A lone methionine stands in a loop at the site considered here, in the company of tyrosines, phenylalanines, branched aliphatic residues and a few charged ones. The site belongs to a bacterial peptidyl-prolyl cis-trans isomerase, and the binder is a nanobody of 118 residues. Every structure and every change in binding described below is a computed prediction, not a measurement.

Target sequence: MYKFLVIILIALSFAACKKEEKAQKQEVTPAKPAQLKEIQIPDNVMTTDSGLQYIVLEEGNGVQPQKGQEVSAHYTGMLMSGKKFDSSYDRNEPIVFHVGVGEMIPGFDEGVFTMKTGEKRRLFIPSNLAYGEGGIPGVIPPNATLVFDVELVAVKQ

Starting nanobody: QVQLVESGGGLVQAGGSLRLSCAASRSFGRIVIMGWYRQAPGKQRELVADILDEDYYNYADSVKGRFTIARDNAKNTAYLQMNSLKPEDTAVYYCNAILLFTRRPNLWGQGTQVTVSS

Structure prediction before any mutation:
């Protein structure tokens, strides 16, 4: 009789341990992704009067948009840390907007406005041409420089 | 000229439920976060709930366990299911969206009245 009661108590103890072990597994998060490669602004970067910086990754041979024209563009947006926060390529759907009229953040709007169809650029957008001191909580840190790889896909008449 | 259109407000008895909806008029730019704020008479506007995606969302302490936020990205629509409503939930409820790439990243709806009678 006494040995049977001891066995039952041990079994209940093991069950409680297994529950706690399973719960603790839920708190183990994976290590951060493999080391992000910080993005560096190259020495040969172009700088516009606004302070927007860019490099041409691939020359375009099409038309340059005029103020107010509808354009379509593919992009990948990153922080200087190399962390991607958005990409139109992941959706296989370019962004469509009217260029040169302030629909987009100033640095992106200026960058696309000076591109030709088919051109690819990397934009380095200082925070005063993006989201400034406020950033976007949970997405864009305060005072962040944004990096955009942009392809101007089309300019609509 | 993205617009947020709220619906689903109204008058309800305490203990009842309402479902608020907020639709963006078009998918111009990337809507990153959608949320709901409320403002009772004489009070400051306060966060009720917001959502980035199914893994990243927040609730005010006063509504935890009673309210549920959900989002349908294909429709650019956010929903607020409000259960076990109390008179202190009476307020104008405002939809909020945070957009990437737009000059005005914070977009607000016009608000919908929720009134909870005792």
């Amino acid at each position: 009789m006494y040995k049977f009661l001891v066995i039952i108590l041990i079994a209940l103890s093991f069950a409680a341990c297994k529950k706690e072990e399973k719960a603790q597994k839920q708190e183990v998060t994976p290590a951060k992704p493999a080391q992000l490669k910080e993005i560096q602004i190259p020495d040969n970067v172009m700088t516009t009067d606004s302070g927007l910086q860019y490099i041409v990754l691939e020359e375009g041979n099409g038309v340059q948009p005029q103020k107010g024209q509808e354009v379509s563009a593919h992009y990948t947006g990153m922080l200087m840390s190399g962390k991607k926060f958005d990409s139109s390529y992941d959706r296989n759907e370019p962004i469509v907007f009217h260029v040169g009229v302030g629909e987009m953040i100033p640095g992106f709007d200026e960058g696309v406005f000076t591109m030709k169809t088919g051109e690819k650029r990397r934009l380095f957008i200082p925070s005063n041409l993006a989201y400034g001191e406020g950033g976007i909580p949970g997405v864009i840190p305060p005072n962040a420089t944004l990096v955009f790889d942009v392809e101007l896909v089309a300019v609509k008449q | 000229q993205v617009q947020l259109v709220e619906s689903g407000g109204g008058l309800v008895q305490a203990g009842g439920s309402l479902r608020l909806s907020c639709a963006a008029s078009r998918s111009f730019g990337r809507i990153v976060i959608m949320g709901w704020y409320r403002q009772a008479p004489g009070k400051q506007r306060e966060l009720v709930a917001d959502i980035l995606d199914e893994d990243y969302y927040n609730y005010a302490d006063s509504v935890k366990g009673r309210f549920t936020i959900a989002r349908d990205n294909a429709k650019n629509t956010a929903y607020l299911q409000m259960n076990s409503l109390k008179p202190e939930d009476t307020a104008v409820y405002y939809c909020n969206a945070i957009l990437l790439f737009t000059r005005r990243p914070n977009l607000w709806g016009q608000g919908t009245q929720v009134t909870v009678s005792s």

Residues are numbered sequentially along each chain, without an antibody numbering scheme, which makes that methionine the target's Met104. Each candidate is built from the working design, the best so far, and is compared with it.

The first candidate combines Y57T in CDR2 with F101L/T102R in CDR3. The old residues have no assignable partners, because the starting nanobody cannot be placed reliably on the target. The result is a large predicted gain, and this becomes the working design. Leu101 nestles among the target's Tyr75, Met104, Ile105, Phe108 and Phe148, while its backbone hydrogen-bonds to Tyr131 and to the backbone of Ile105. The binder's Arg102 forms a salt bridge with target Glu103, bonds to the Val96 backbone and rests on Met104. Its Thr57 finds no lasting partner. A nonpolar anchor beside a polar fastening is a plausible explanation, although this candidate alone cannot apportion the credit.

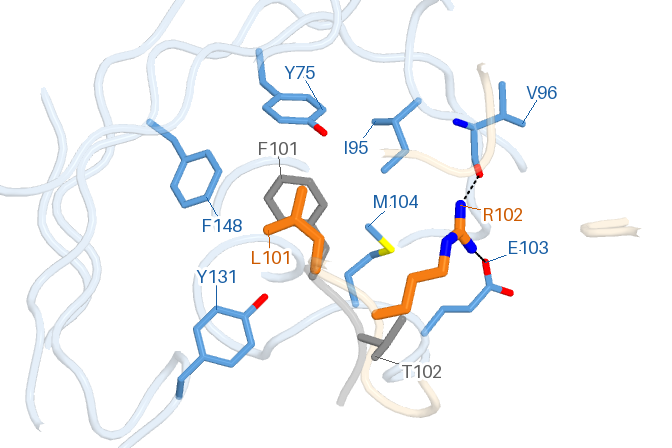
F101L/T102R near target Tyr75, Val96, Glu103, Met104 and Tyr131, with old side chains in gray, new ones in orange and target residues in blue. Each close-up shows one of several predicted models, with close polar atoms joined by dashes; the text counts only contacts that most of the models share.

S27Y/L100W/R102G alters both CDR1 and CDR3. Ser27 lies against target Glu93 and Val96, sharing a backbone hydrogen bond with the latter; Leu100 leans on target Phe85 and Asp86; and Arg102 holds the salt bridge. The calculation strongly disfavors the combination, and no dependable complex emerges. Crowding by two larger rings or removal of the arginine's interactions could be responsible.

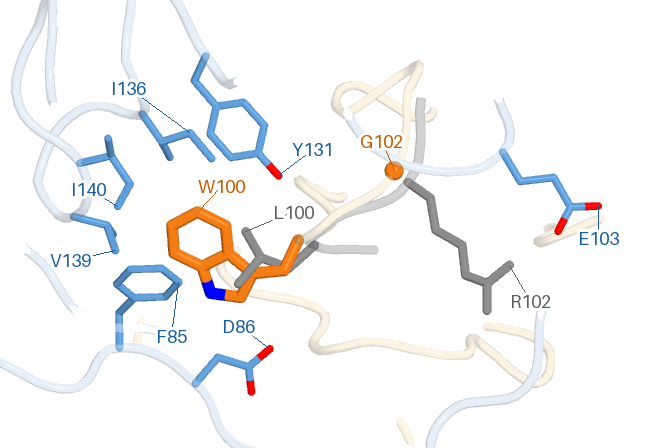
L100W/R102G with target Phe85, Asp86, Glu103, Tyr131 and Val139.

F28T exchanges a CDR1 ring that only grazes target Ile95 for a small hydroxyl-bearing side chain. It is predicted to be neutral and is not kept. The nanobody shifts and Arg102 comes against target Ile95, but Thr28 grazes that residue just as lightly as the ring did. The ring apparently contributes little in this setting.

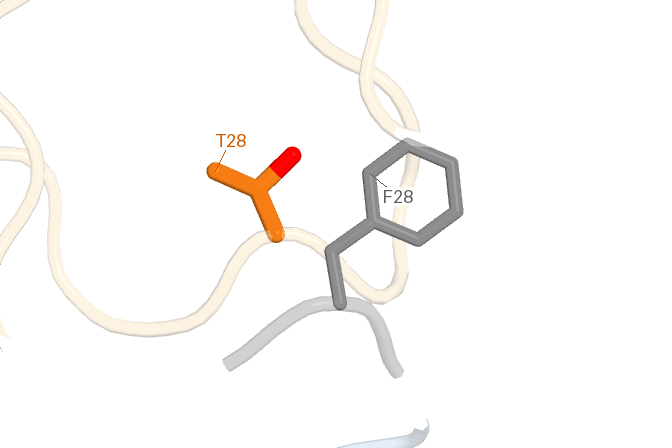
F28T, with no target residue near enough to be drawn.

In R26H/R30W/D55Q, two CDR1 arginines and a CDR2 aspartate are replaced. Arg26 rests on target Arg91 and Glu93, Arg30 touches target Asp86 and bonds to the Phe85 backbone, and the binder's Asp55 has no regular partner. The candidate underperforms in silico. In a shifted complex, His26 keeps the same neighbors, Trp30 lies on target Phe85 and Asp86 without the hydrogen bond, and Gln55 stays free. Losing that bond, or positive charge near acidic target residues, may account for the decline.

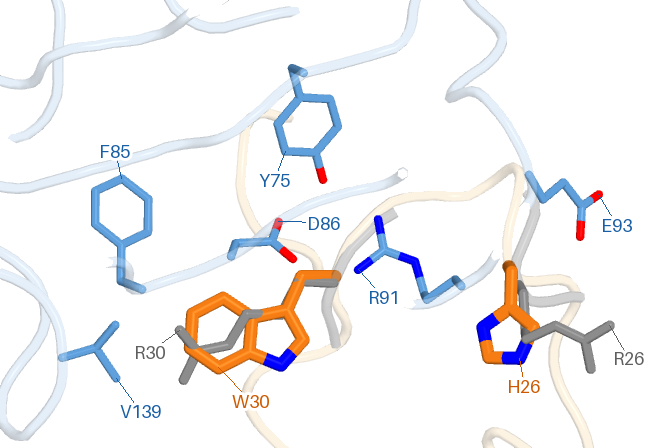
R26H/R30W near target Phe85, Asp86, Arg91 and Glu93, with the old binder superimposed on the new pose.

L101E puts a carboxylate in place of the leucine that sits among the target's aromatic rings, Met104 and Ile105. A large predicted loss follows, and the nanobody no longer has a well-defined position. Burying a charge among mostly nonpolar groups means stripping away its water with little compensation, which is the likely penalty.

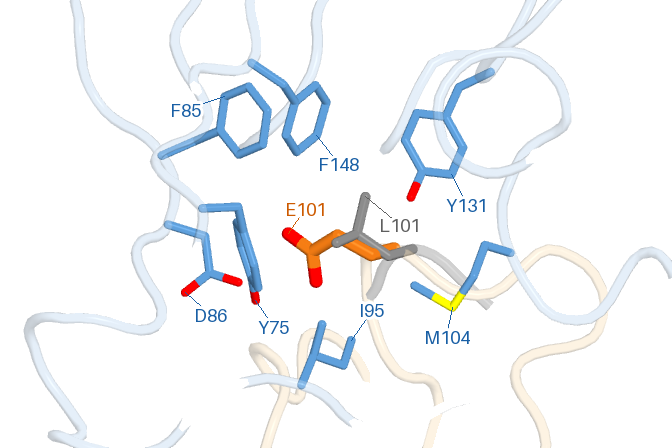
L101E amid target Tyr75, Phe85, Met104, Tyr131 and Phe148.

L101D offers the same pocket an acid that is one methylene shorter and close to leucine in outline. It too is predicted to be severely damaging, with no reliable placement. The two acids together suggest that a similar shape cannot make up for unsuitable polarity.

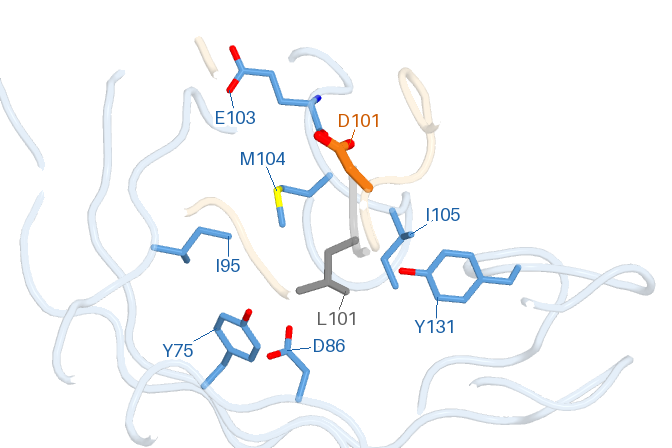
L101D amid target Tyr75, Asp86, Met104, Ile105 and Tyr131.

R30T/L101V/R102G shortens three side chains: the arginine bonded to target Phe85, the pocket leucine, and the arginine paired with target Glu103. It underperforms by a wide margin in silico and yields no trustworthy complex. Valine is nonpolar but may reach too little of the pocket. With both arginines removed as well, its share of the loss is unknown.

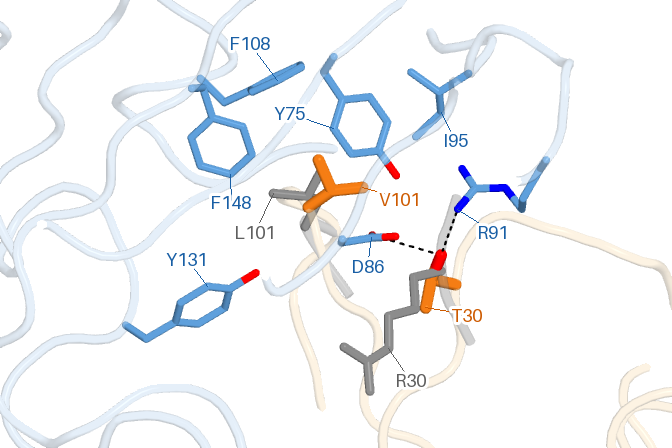
R30T/L101V with target Tyr75, Asp86, Arg91, Phe108 and Phe148.

L101F restores the starting residue where leucine reaches target Phe108 and its nonpolar neighbors. The replacement is predicted to be deleterious, though less so than the acids, and leucine stays. Phe101 preserves the backbone hydrogen bonds and most of the packing, but the nanobody shifts, and the ring meets target Ile95 instead of Phe108. The pocket seems to suit a branched aliphatic group better than a flat ring. This reversal isolates a contribution from Leu101 to the first gain, and also shows that Y57T/T102R gives a defined model complex without it.

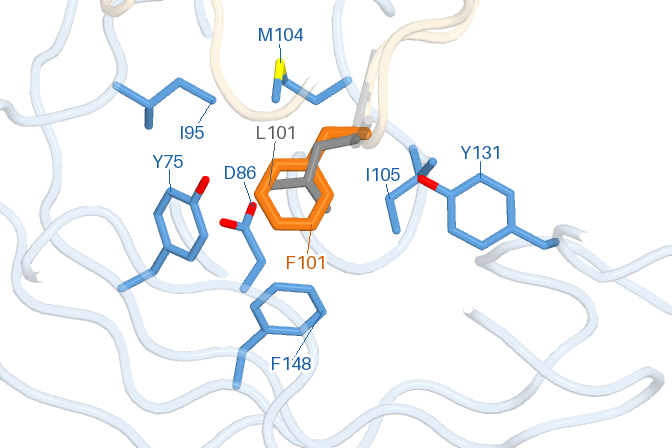
L101F amid target Tyr75, Ile95, Met104, Ile105 and Phe148.

G29D adds a side chain in CDR1 where glycine skims target Tyr75, Arg91 and Ile95. The calculation favors it, and it enters the working design. Asp29 itself only brushes target Arg91 and Ile95, but the adjacent Phe28 now bonds through its backbone to target Arg91 and lies against Glu93. The benefit may be indirect, since replacing a flexible glycine can settle a loop into a useful shape.

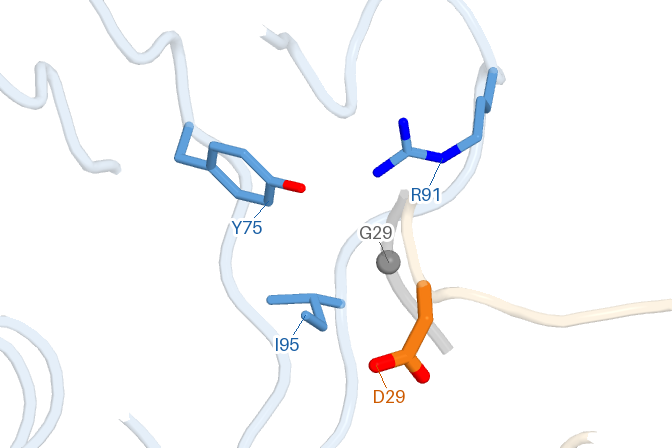
G29D beside target Tyr75, Arg91 and Ile95.

F28T is now made in this new setting, where Phe28 bonds to target Arg91 and contacts Glu93 and Val96. This time it is predicted to be advantageous and is carried forward. The nanobody repositions, and Thr28 fits against target Glu93 and Ile95 and hydrogen-bonds to the Val96 backbone, while the binder's Leu100 leaves target Tyr131. A small hydroxyl-bearing residue is well suited to an exposed strand backbone. Because the same replacement was neutral beside Gly29, Asp29 presumably helps bring it within reach.

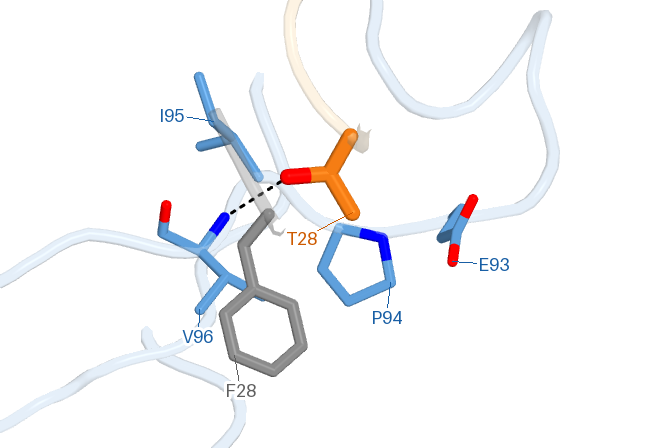
F28T alongside target Glu93, Pro94, Ile95 and Val96.

L52M concerns a CDR2 leucine resting on target Gly138 and Val139. It is predicted to be tolerated, without advantage, and is not adopted. Met52 touches the same pair more lightly, while the binder's Val32 gains contact with target Val139, so the changes may offset each other.

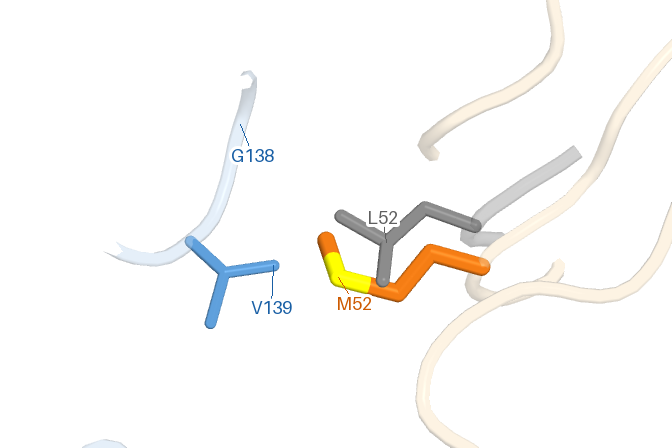
L52M next to target Gly138 and Val139.

L52M/E54N/R103N repeats that replacement with two others. Glu54 has no persistent contact, whereas the binder's Arg103 pairs backbone to backbone with target Glu103 and lies over Met104 and Pro106. There is neither a predicted gain nor a loss, and the working design stands. Asn103 retains the backbone pairing and the Met104 contact and adds a bond to the backbone of target Gly102. Met52 again makes only light contact, and Asn54 stays free. Elsewhere Arg30 regains its bond to target Phe85, but Leu101 loses its packing against target Ile105, perhaps canceling any benefit.

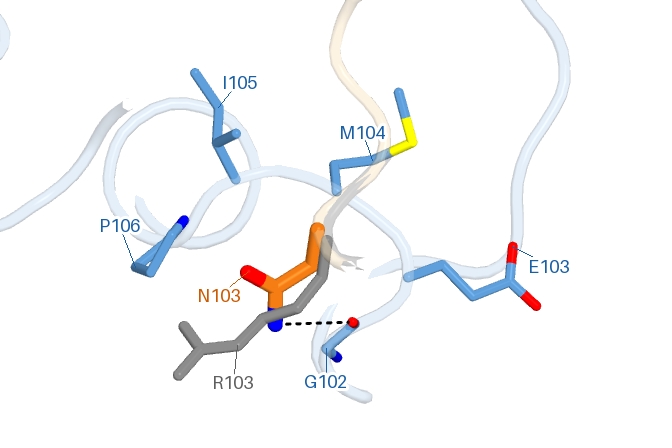
R103N beside the target segment from Gly102 to Pro106.

N58Q lengthens a CDR2 amide that makes no sustained contact with the target. The replacement is predicted to be neutral and is left behind. Gln58 is equally unengaged, as might be expected of a conservative change outside the interface.

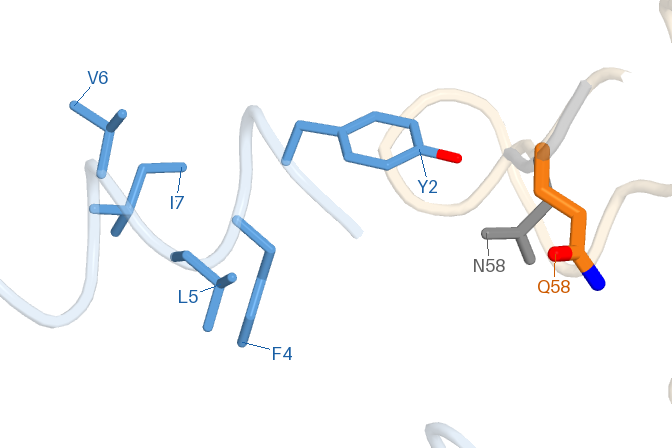
N58Q with target Tyr2, Phe4, Leu5, Val6 and Ile7.

T28S removes a methyl group from the threonine that touches target Glu93 and Ile95 and bonds to Val96. The calculation has no clear preference, so threonine remains. Serine reproduces all these contacts, which suggests that the hydroxyl and small size matter more than the methyl.

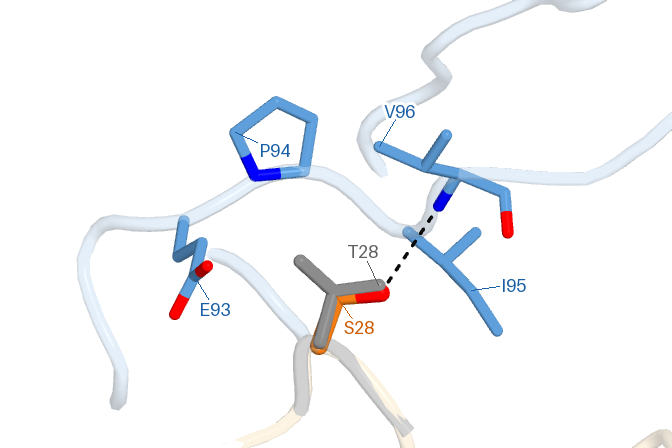
T28S alongside target Glu93, Pro94, Ile95 and Val96.

P105V replaces a proline in the binder's CDR3 that has no stable partner on the target. The predicted loss is large. Val105 has no partner either, and Leu100 even recovers contact with target Tyr131, so the contacts do not explain the result. Proline's restricted backbone may help hold the loop that presents Leu101.

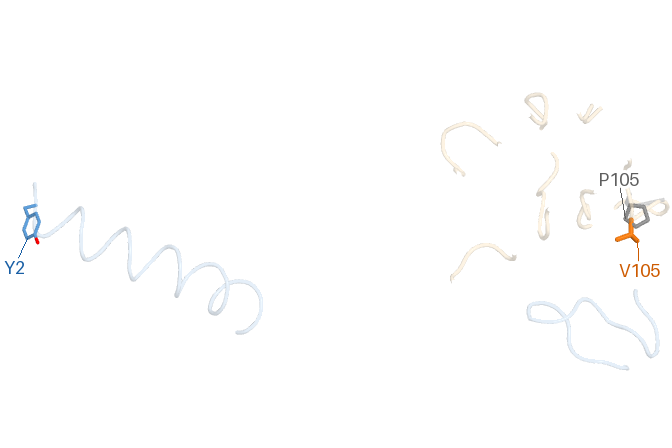
P105V with target Tyr2.

D29L/Y56I/R103N spans all three CDRs. Asp29 at this stage just brushes target Ile95, Tyr56 touches target Gly138 and bonds to its backbone, and Arg103 lies along target Glu103, Met104 and Pro106. The candidate outperforms the working design in silico and succeeds it. In the adjusted complex, Leu29 presses against target Ile95 and Met104, while Ile56 has no steady partner. Asn103 bonds to the backbones of target Gly102 and Glu103 and contacts Met104 and Ile105.

Other contacts rearrange as well. Thr28 gains a backbone bond to target Arg91, Val32 meets target Val139, and Leu100 leaves target Phe85. Arg30 trades a salt bridge with target Asp86 for a bond to the Phe85 backbone, and escapes the like charge of target Arg91. The added nonpolar packing is a plausible source of the gain, though three replacements arrive together.

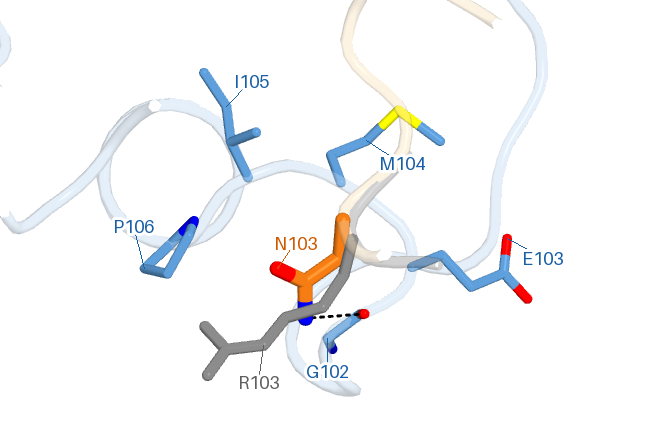
R103N with target Gly102, Glu103, Met104, Ile105 and Pro106.

L29D returns aspartate to the position where leucine meets target Ile95 and Met104. It is disfavored by the calculation, and Leu29 is retained. Asp29 makes no lasting contact, Thr28 loses its bond to target Arg91, and Leu100 parts from target Val139. Arg30 gives up target Phe85 and returns to Asp86, close to Arg91. This isolates a contribution from Leu29. Aspartate improves on glycine and leucine on aspartate, so it may be that either side chain steadies the loop, but only leucine also covers the nonpolar surface.

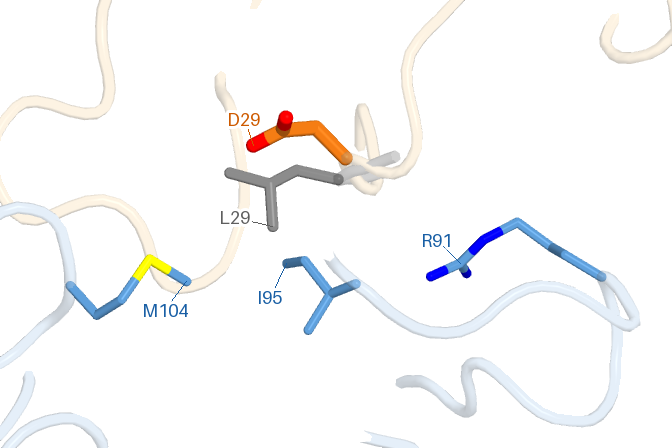
L29D near target Arg91, Ile95 and Met104.

The best design overall is therefore the one produced by D29L/Y56I/R103N. It differs from the start by F28T/G29L/Y56I/Y57T/F101L/T102R/R103N, far outperforms it in silico, and has a confidently predicted interface.

Final nanobody: QVQLVESGGGLVQAGGSLRLSCAASRSTLRIVIMGWYRQAPGKQRELVADILDEDITNYADSVKGRFTIARDNAKNTAYLQMNSLKPEDTAVYYCNAILLLRNRPNLWGQGTQVTVSS

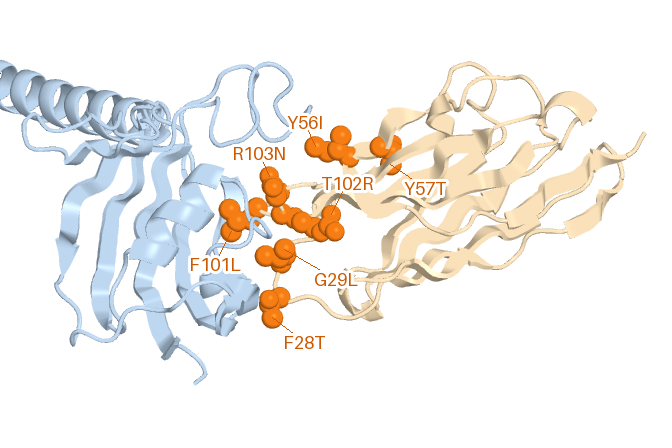
The whole final complex, with the target in pale blue, the binder in pale orange and side chains that differ from the start as orange spheres.

Against this target, the predictions favor above all a leucine at binder position 101, seated among target Tyr75, Met104, Ile105, Phe108 and Phe148, with its backbone bonded to Ile105 and Tyr131. They favor a second leucine at position 29, covering target Ile95 and Met104, next to threonine or serine at position 28 for the backbone of target Val96. Around this core, the binder's Arg26 pairs with target Glu93, Arg30 engages target Phe85 and Asp86, and the aliphatic Val32, Ile98 and Leu100 meet the target loop bearing Ile136 and Val139. Position 103 pairs with the target backbone as either arginine or asparagine. Arg102 is prudent to keep, although it is never varied alone and is not among the final contacts, while CDR2 appears comparatively permissive.

The calculation argues most strongly against an acid at binder position 101 and against exchanging Pro105 for valine, and less strongly against phenylalanine at 101 or aspartate in place of Leu29. It also disfavors the combinations that introduce bulky rings around the anchor or shorten it while removing Arg30 or Arg102.